Side-chain substitutions in a minibinder against a Streptomyces AbiEi family antitoxin domain

The target was a type IV toxin-antitoxin system AbiEi family antitoxin domain-containing protein from Streptomyces.

Target sequence: MSKHATFHWPLLSALRQAQIVEQEREKAASQNYVVAAASLEEARLTLEEARLTLEDAQRRCEGVGTAVKAGEDYLQAHLNNQSHHASGKETADPALAAADTDTSLREELVALLSGAGELRVAQIYALVQATRPTESKSNIRSQLSRLSRQGKIERVRQGVYRALSTGGSGTMN

Starting binder sequence: SKKALRLFKTMVKIFLIIYIRMSQSPGGNKEVNAEVMAPMMKELKKMYKKMKKSGDIDAKELDRMMLGMMDVMENQ

Predicted starting complex, target first:
Amino acid sequence: MSKHATFHWPLLSALRQAQIVEQEREKAASQNYVVAAASLEEARLTLEEARLTLEDAQRRCEGVGTAVKAGEDYLQAHLNNQSHHASGKETADPALAAADTDTSLREELVALLSGAGELRVAQIYALVQATRPTESKSNIRSQLSRLSRQGKIERVRQGVYRALSTGGSGTMN
Amino acid sequence: SKKALRLFKTMVKIFLIIYIRMSQSPGGNKEVNAEVMAPMMKELKKMYKKMKKSGDIDAKELDRMMLGMMDVMENQ
């Protein structure tokens, strides 16, 4: 080795050691970044799963609430029909009050649609015939047509009927 | 009795209206809907058994109504 190379070799060796130290620091920082990035991605996936679970729970609560309201609307319509036929009998239990009177097929069809809103004819047949097994599909269809012509229910399209909403705007009366 | 049969019929109709509306909800499925409706179905079954045991109501009519409910539920 030349004398000039000897004087530079200790400095170059010190710089190479510094380089090794900084390369080790860079490697550790890179590993820490990779771990942190993986942790963030895991949290993101957990949040997404929680969001989907929340949305599903919200849809279920809304569906149950709508179904409860449908039952209440049916019962209220049924009791309104009773007020038309019988005077002033009120009880704390609406279902028990409903049991005290008979209703006509026409009144029942209006009440069913008031509760369920919109029904296909096949659903209407099944609902009526569940408790009126001798009722013909022909008679049910005839009464639906008559109720629609009288403006008491609406035919949405072929084979589909719905209750009239309050406030009747832009629809056939 | 006559009142018991009319009450049962009313409860069946309420049950079916609720079930149909639940089945029409965007997030509905049959297993969840059946679980939610199970308490009401249990009460309907109690009424059915009581009336069938009493013997003063046509058992075929009661059985027909129970089968009709199951048919509506199955086709939703």

All structures and binding effects described here were predicted by computation, and none is an experimental observation.

The first trial introduced K13R/V72I, and the modelled interface improved. In the binder's first helix, K13 had packed against target Y74, E108 and T131 and formed a salt bridge with E108. Arginine kept these interactions and added a hydrogen bond to T131, although it too lay near the target's positively charged R132. In the third helix, I72 rested on target A126 as valine had, while elsewhere binder R6 lost its packing on target A99. The ability of arginine's guanidinium group to reach several partners may explain the gain, but neither substitution was tested alone. Both entered the working design.

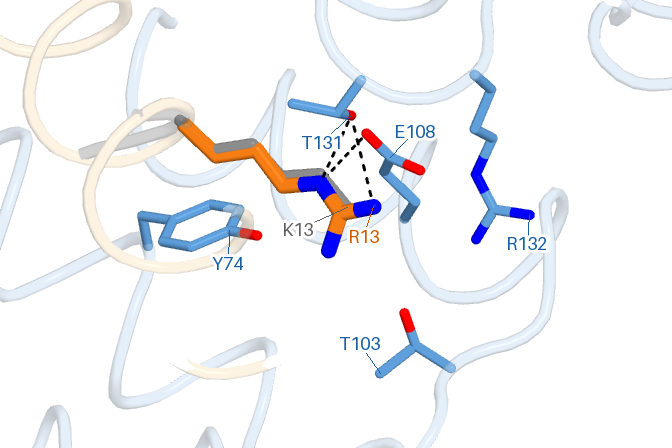
K13R beside target Y74, E108, T131 and R132, with the old side chain in gray, the new one in orange and the target's residues in blue. Here and below, any dashes link polar atoms that lie close in one sampled model; the text follows the consensus of the predictions, so the two can differ.

In trial 2, S25L/V32D was expected to hurt binding severely, and the binder could no longer be placed on the target with confidence. The loop residue S25 had only grazed target G63, whereas V32, in the second helix, had packed against target R60. Aspartate might in principle pair with that arginine, but it offers less nonpolar surface and is less favorable in a helix, and leucine may have been too bulky for the loop site. The effects could not be separated, and neither substitution was kept.

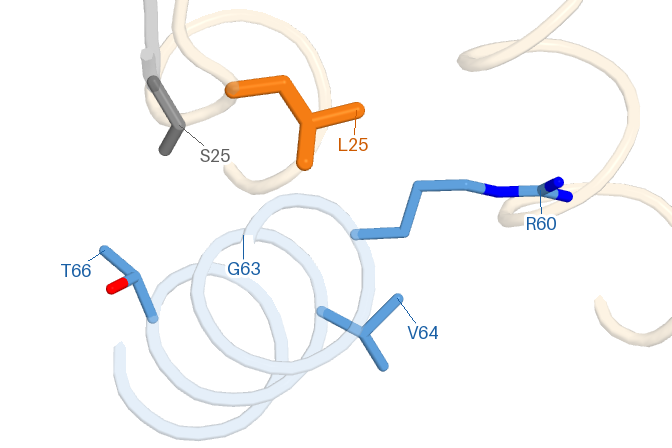
S25L near target R60, G63, V64 and T66, with the variant superimposed on the earlier design's pose.

Trial 3 tested G27T, under which the modelled interface deteriorated sharply and no reliable pose remained. Binder G27 had made no lasting contact with the target, so contacts did not explain the result. Glycine can adopt backbone angles that are difficult for a beta-branched residue such as threonine, and the loop after the first helix may have needed that freedom. Glycine was retained.

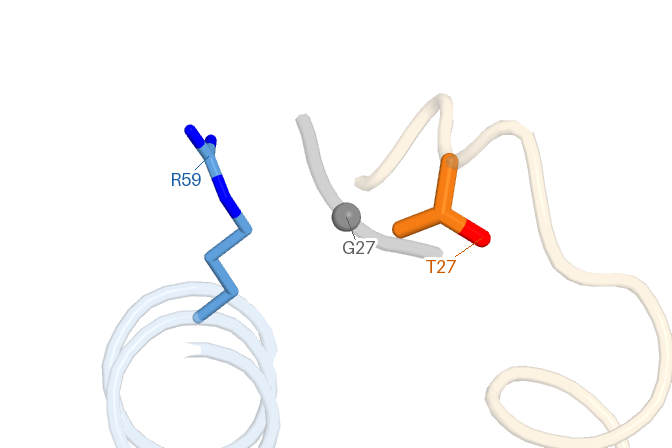
G27T and target R59, with the variant overlaid on the earlier design's pose.

I20M, in trial 4, was also expected to hurt greatly, leaving the binder's placement uncertain. I20 had packed against target L127 from the first helix. Methionine is similarly hydrophobic but is unbranched and more flexible, which suggests that this site depended on side-chain shape as well as nonpolar character. The working design kept isoleucine.

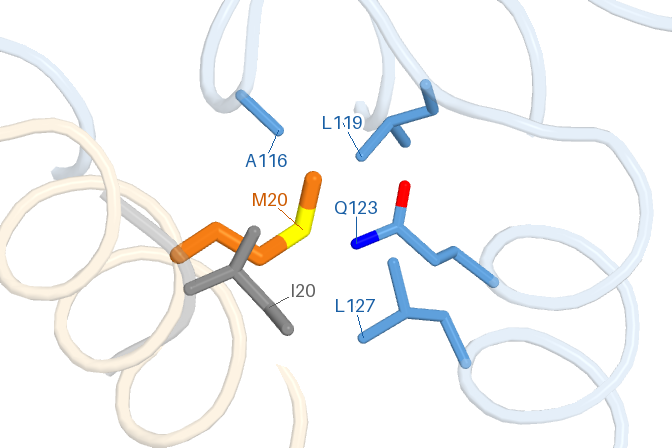
I20M among target A116, L119, Q123 and L127, with the variant laid over the earlier design's pose.

With T10F in trial 5, the modelled interface improved. Threonine at this first-helix position had only brushed target A95, A98 and A99. Phenylalanine packed against A98 and A99 and also reached target Y74, L75 and H78. The ring appeared to fill a largely nonpolar space, lined in part by aromatic residues, that the small polar side chain had left open. In addition, binder R6 gained a hydrogen bond to the backbone of target D100 and binder I14 gained contact with target G71, while binder R21 lost contact with target A67. Because it was made alone, T10F could be credited with the gain, and it was carried forward.

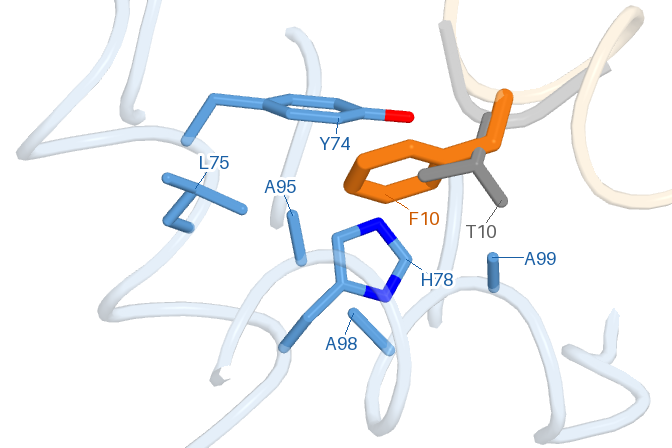
T10F with target Y74, L75, H78, A95, A98 and A99.

Trial 6 made the substitution L7F and left the modelled interface essentially as good as before. In the working design, L7 of the first helix touched target L96 and A99 only lightly, and phenylalanine packed more fully against both. Unlike the ring at position 10, it reached no new partners, which may be why the closer contact brought no clear benefit. Leucine stayed.

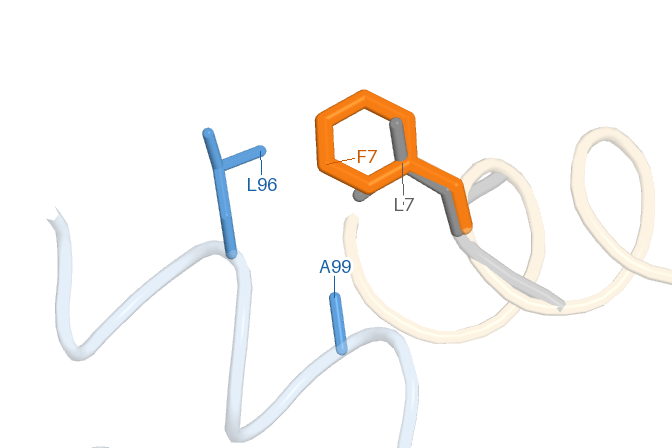
L7F next to target L96 and A99.

In trial 7, I14M/R21A caused the modelled interface to deteriorate markedly, with no dependable binding pose. Both positions lay in the first helix. I14 had packed against target G71, Y74 and L75. R21 had lain against target T66, A70 and A116, with a salt bridge to D73 and a hydrogen bond to the backbone of G115. Alanine can make neither polar interaction, and methionine may have fitted less well than isoleucine, so either change could have been responsible. The pair was discarded.

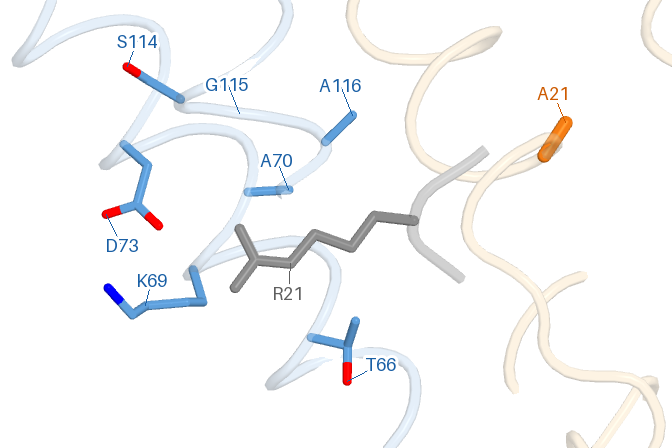
R21A near target T66, A70, D73, G115 and A116, with the variant superimposed on the earlier design's pose.

K9N/I18V, the first-helix pair in trial 8, was expected to hurt substantially and gave no trustworthy pose. K9 had packed against target T131, and I18 against target A67, A70 and G71. Both replacements were shorter. Since alanine and glycine project little from a helix, the binder may have needed the full length of isoleucine to meet them; asparagine, for its part, lacks lysine's long aliphatic stem and is a poorer helix former. The trial did not distinguish these explanations, and both original residues remained.

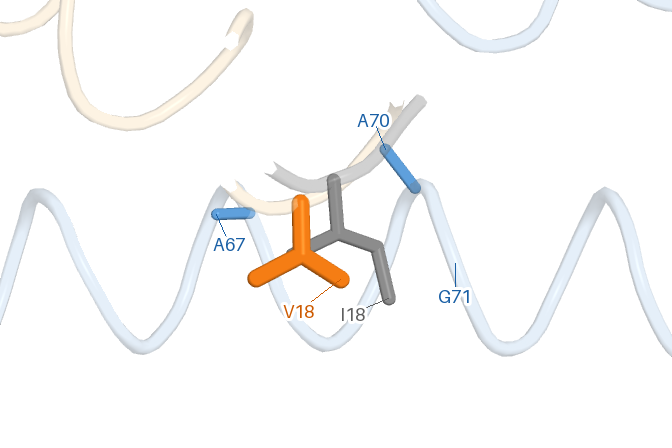
I18V facing target A67, A70 and G71.

Trial 9 combined L16Q/I17M, and the modelled interface deteriorated so far that the binder's position became uncertain. These neighbors in the first helix had both packed against target L127, with I17 also contacting target L112, G115 and A116. Glutamine brought a polar amide to a nonpolar contact, and methionine placed a longer chain close to the target's backbone. Either was a plausible cost, and neither was adopted.

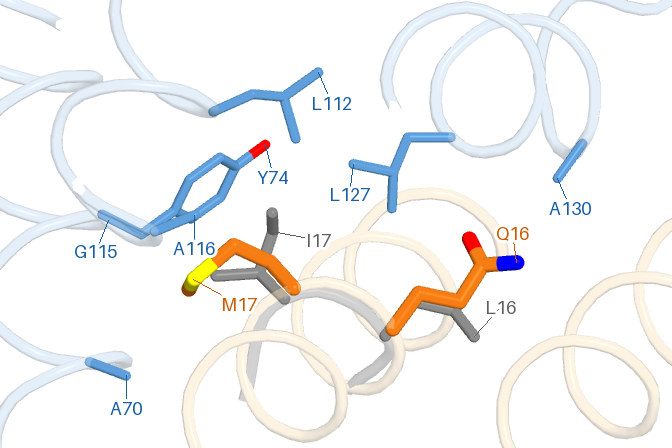
L16Q/I17M with target residues including L112, G115, A116 and L127.

Made alone in trial 10, R21D was expected to hurt heavily and left no convincing pose. Aspartate is much shorter than arginine, cannot donate the hydrogen bond to the backbone of target G115, and carries the same charge as target D73, the former salt-bridge partner. This trial isolated the sensitivity of position 21, though it did not show whether lost reach, lost bonding or reversed charge mattered most. Arginine was kept.

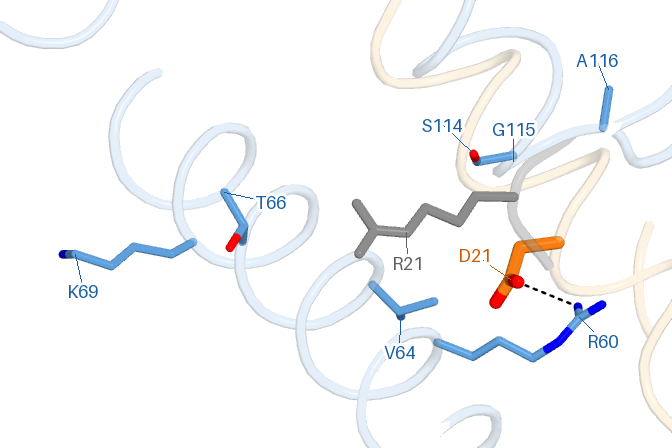
R21D with target residues including T66, K69, G115 and A116.

The charge reversal R64E in trial 11 was expected neither to help nor to hurt appreciably. R64, in the binder's third helix, had packed against target P133, whereas glutamate made no persistent contact with the target. Binder R21 also lost its packing on target T66. That these losses mattered so little suggested that both contacts were peripheral. The working design was unchanged.

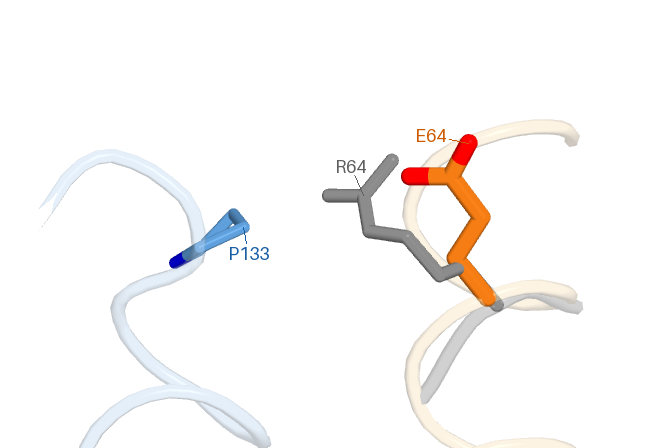
R64E beside target P133.

Under I14V/R21E, in trial 12, the modelled interface deteriorated, although a bound pose was still obtained. V14 retained contact with target Y74 but no longer reached G71 or L75. E21 packed against target A67, A70 and A116, without arginine's salt bridge to D73 or hydrogen bond to G115. Binder I17 exchanged target A116 for A70, and the binder lost both the salt bridge from K3 to target D100 and a hydrogen bond from Q24 to the backbone of target E118. The decline was milder than with R21D, perhaps because the longer glutamate preserved some packing, but the accompanying I14V prevented a clean comparison. Neither substitution was retained.

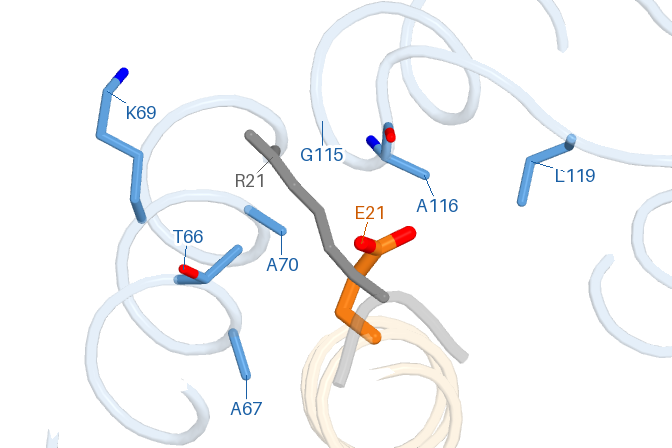
R21E among target T66, A67, K69, A70, G115 and A116.

In trial 13, K3F/E35L was expected to hurt considerably. K3, near the start of the first helix, had formed a salt bridge with target D100, and E35, in the second helix, another with target R60. Neither hydrophobic replacement found a steady partner. Binder I14 and R21 also lost their respective contacts with target G71 and T66. The two ion pairs may have secured separate ends of the interface, although their individual contributions were not resolved. Both charged residues were kept.

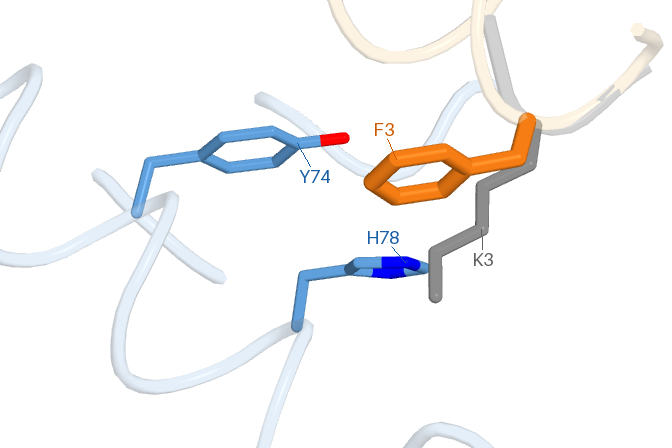
K3F with target Y74 and H78, the earlier binder being superimposed on the new pose.

Trial 14 introduced I17A/G68R, and the modelled interface improved. The smaller A17 gave up target L112 and L127, kept G115 and A116, and contacted Y74. In the third helix, G68 had made no sustained contact, whereas arginine hydrogen-bonded to the backbone of target Q129 and A130 and packed against A130 and P133. These bonds lay at the end of a target helix, where free carbonyl groups suit a positively charged donor. Binder I20 gained packing on target A116 and binder Q24 a hydrogen bond to target Q123, while binder I14, R21 and R64 lost contact with target G71, T66 and P133, respectively. The new arginine bonds, a closer fit around alanine, or both may have produced the gain. The pair joined the working design.

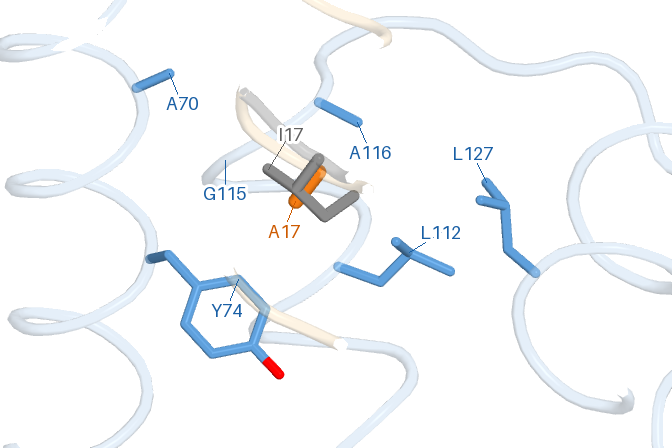
I17A with target A70, Y74, L112, G115, A116 and L127.

With L16D/R21Y in trial 15, the modelled interface deteriorated severely and the pose could not be assigned with confidence. Aspartate put a charge where L16 had packed against target L127. Tyrosine could not reproduce the salt bridge from R21 to target D73, and its rigid ring may have fitted poorly between target A70 and A116. Both positions had figured in earlier declines, and either could have accounted for this one. The pair was not adopted.

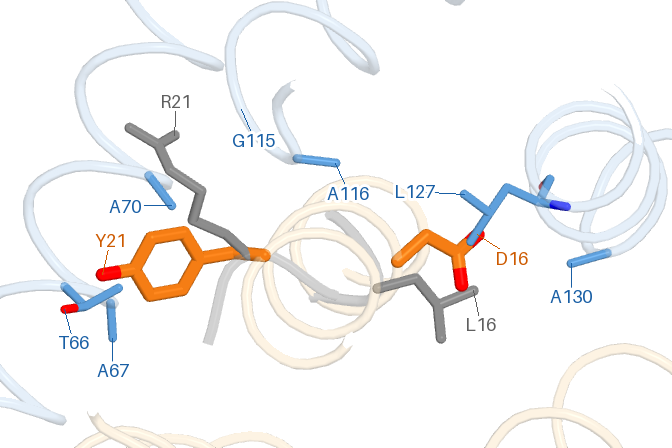
L16D/R21Y near target A70, G115, A116 and L127, with the variant overlaid on the earlier design's pose.

The best design overall was that of trial 14, which carried T10F/K13R/I17A/G68R/V72I. Its modelled interface was greatly improved over the starting one and was predicted with confidence.

Final binder sequence: SKKALRLFKFMVRIFLAIYIRMSQSPGGNKEVNAEVMAPMMKELKKMYKKMKKSGDIDAKELDRMMLRMMDIMENQ

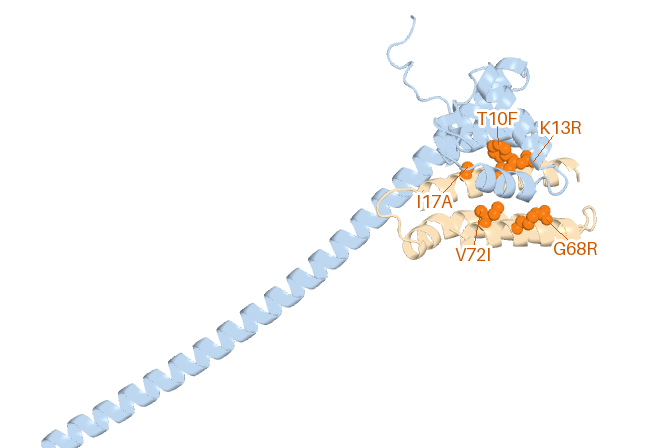
The whole final complex, with the target in pale blue, the binder in pale orange and the side chains that differ from the start as orange spheres.

Taken together, the predictions favored a binder whose first helix carried most of the interface. The clearest evidence from single substitutions was for a large aromatic residue at position 10, against target Y74, L75 and H78; isoleucine at 20, against target L127; arginine at 21, reaching target D73 and the G115 backbone; and glycine at loop position 27. Paired substitutions gave less direct support for branched hydrophobic residues at 14, 16 and 18, and for K3 and E35 opposite target D100 and R60. The favorable pairs placed arginine at 13, beside target E108 and T131, with isoleucine at 72, and alanine at 17 with arginine at 68, the latter bonding to the backbone of target Q129 and A130. Positions 7 and 64 tolerated the changes tried. The predictions disfavored every variant that replaced R21, made position 16 polar, exchanged an interface isoleucine for methionine, or traded K3 and E35 for hydrophobic residues, as well as the pairs K9N/I18V and S25L/V32D.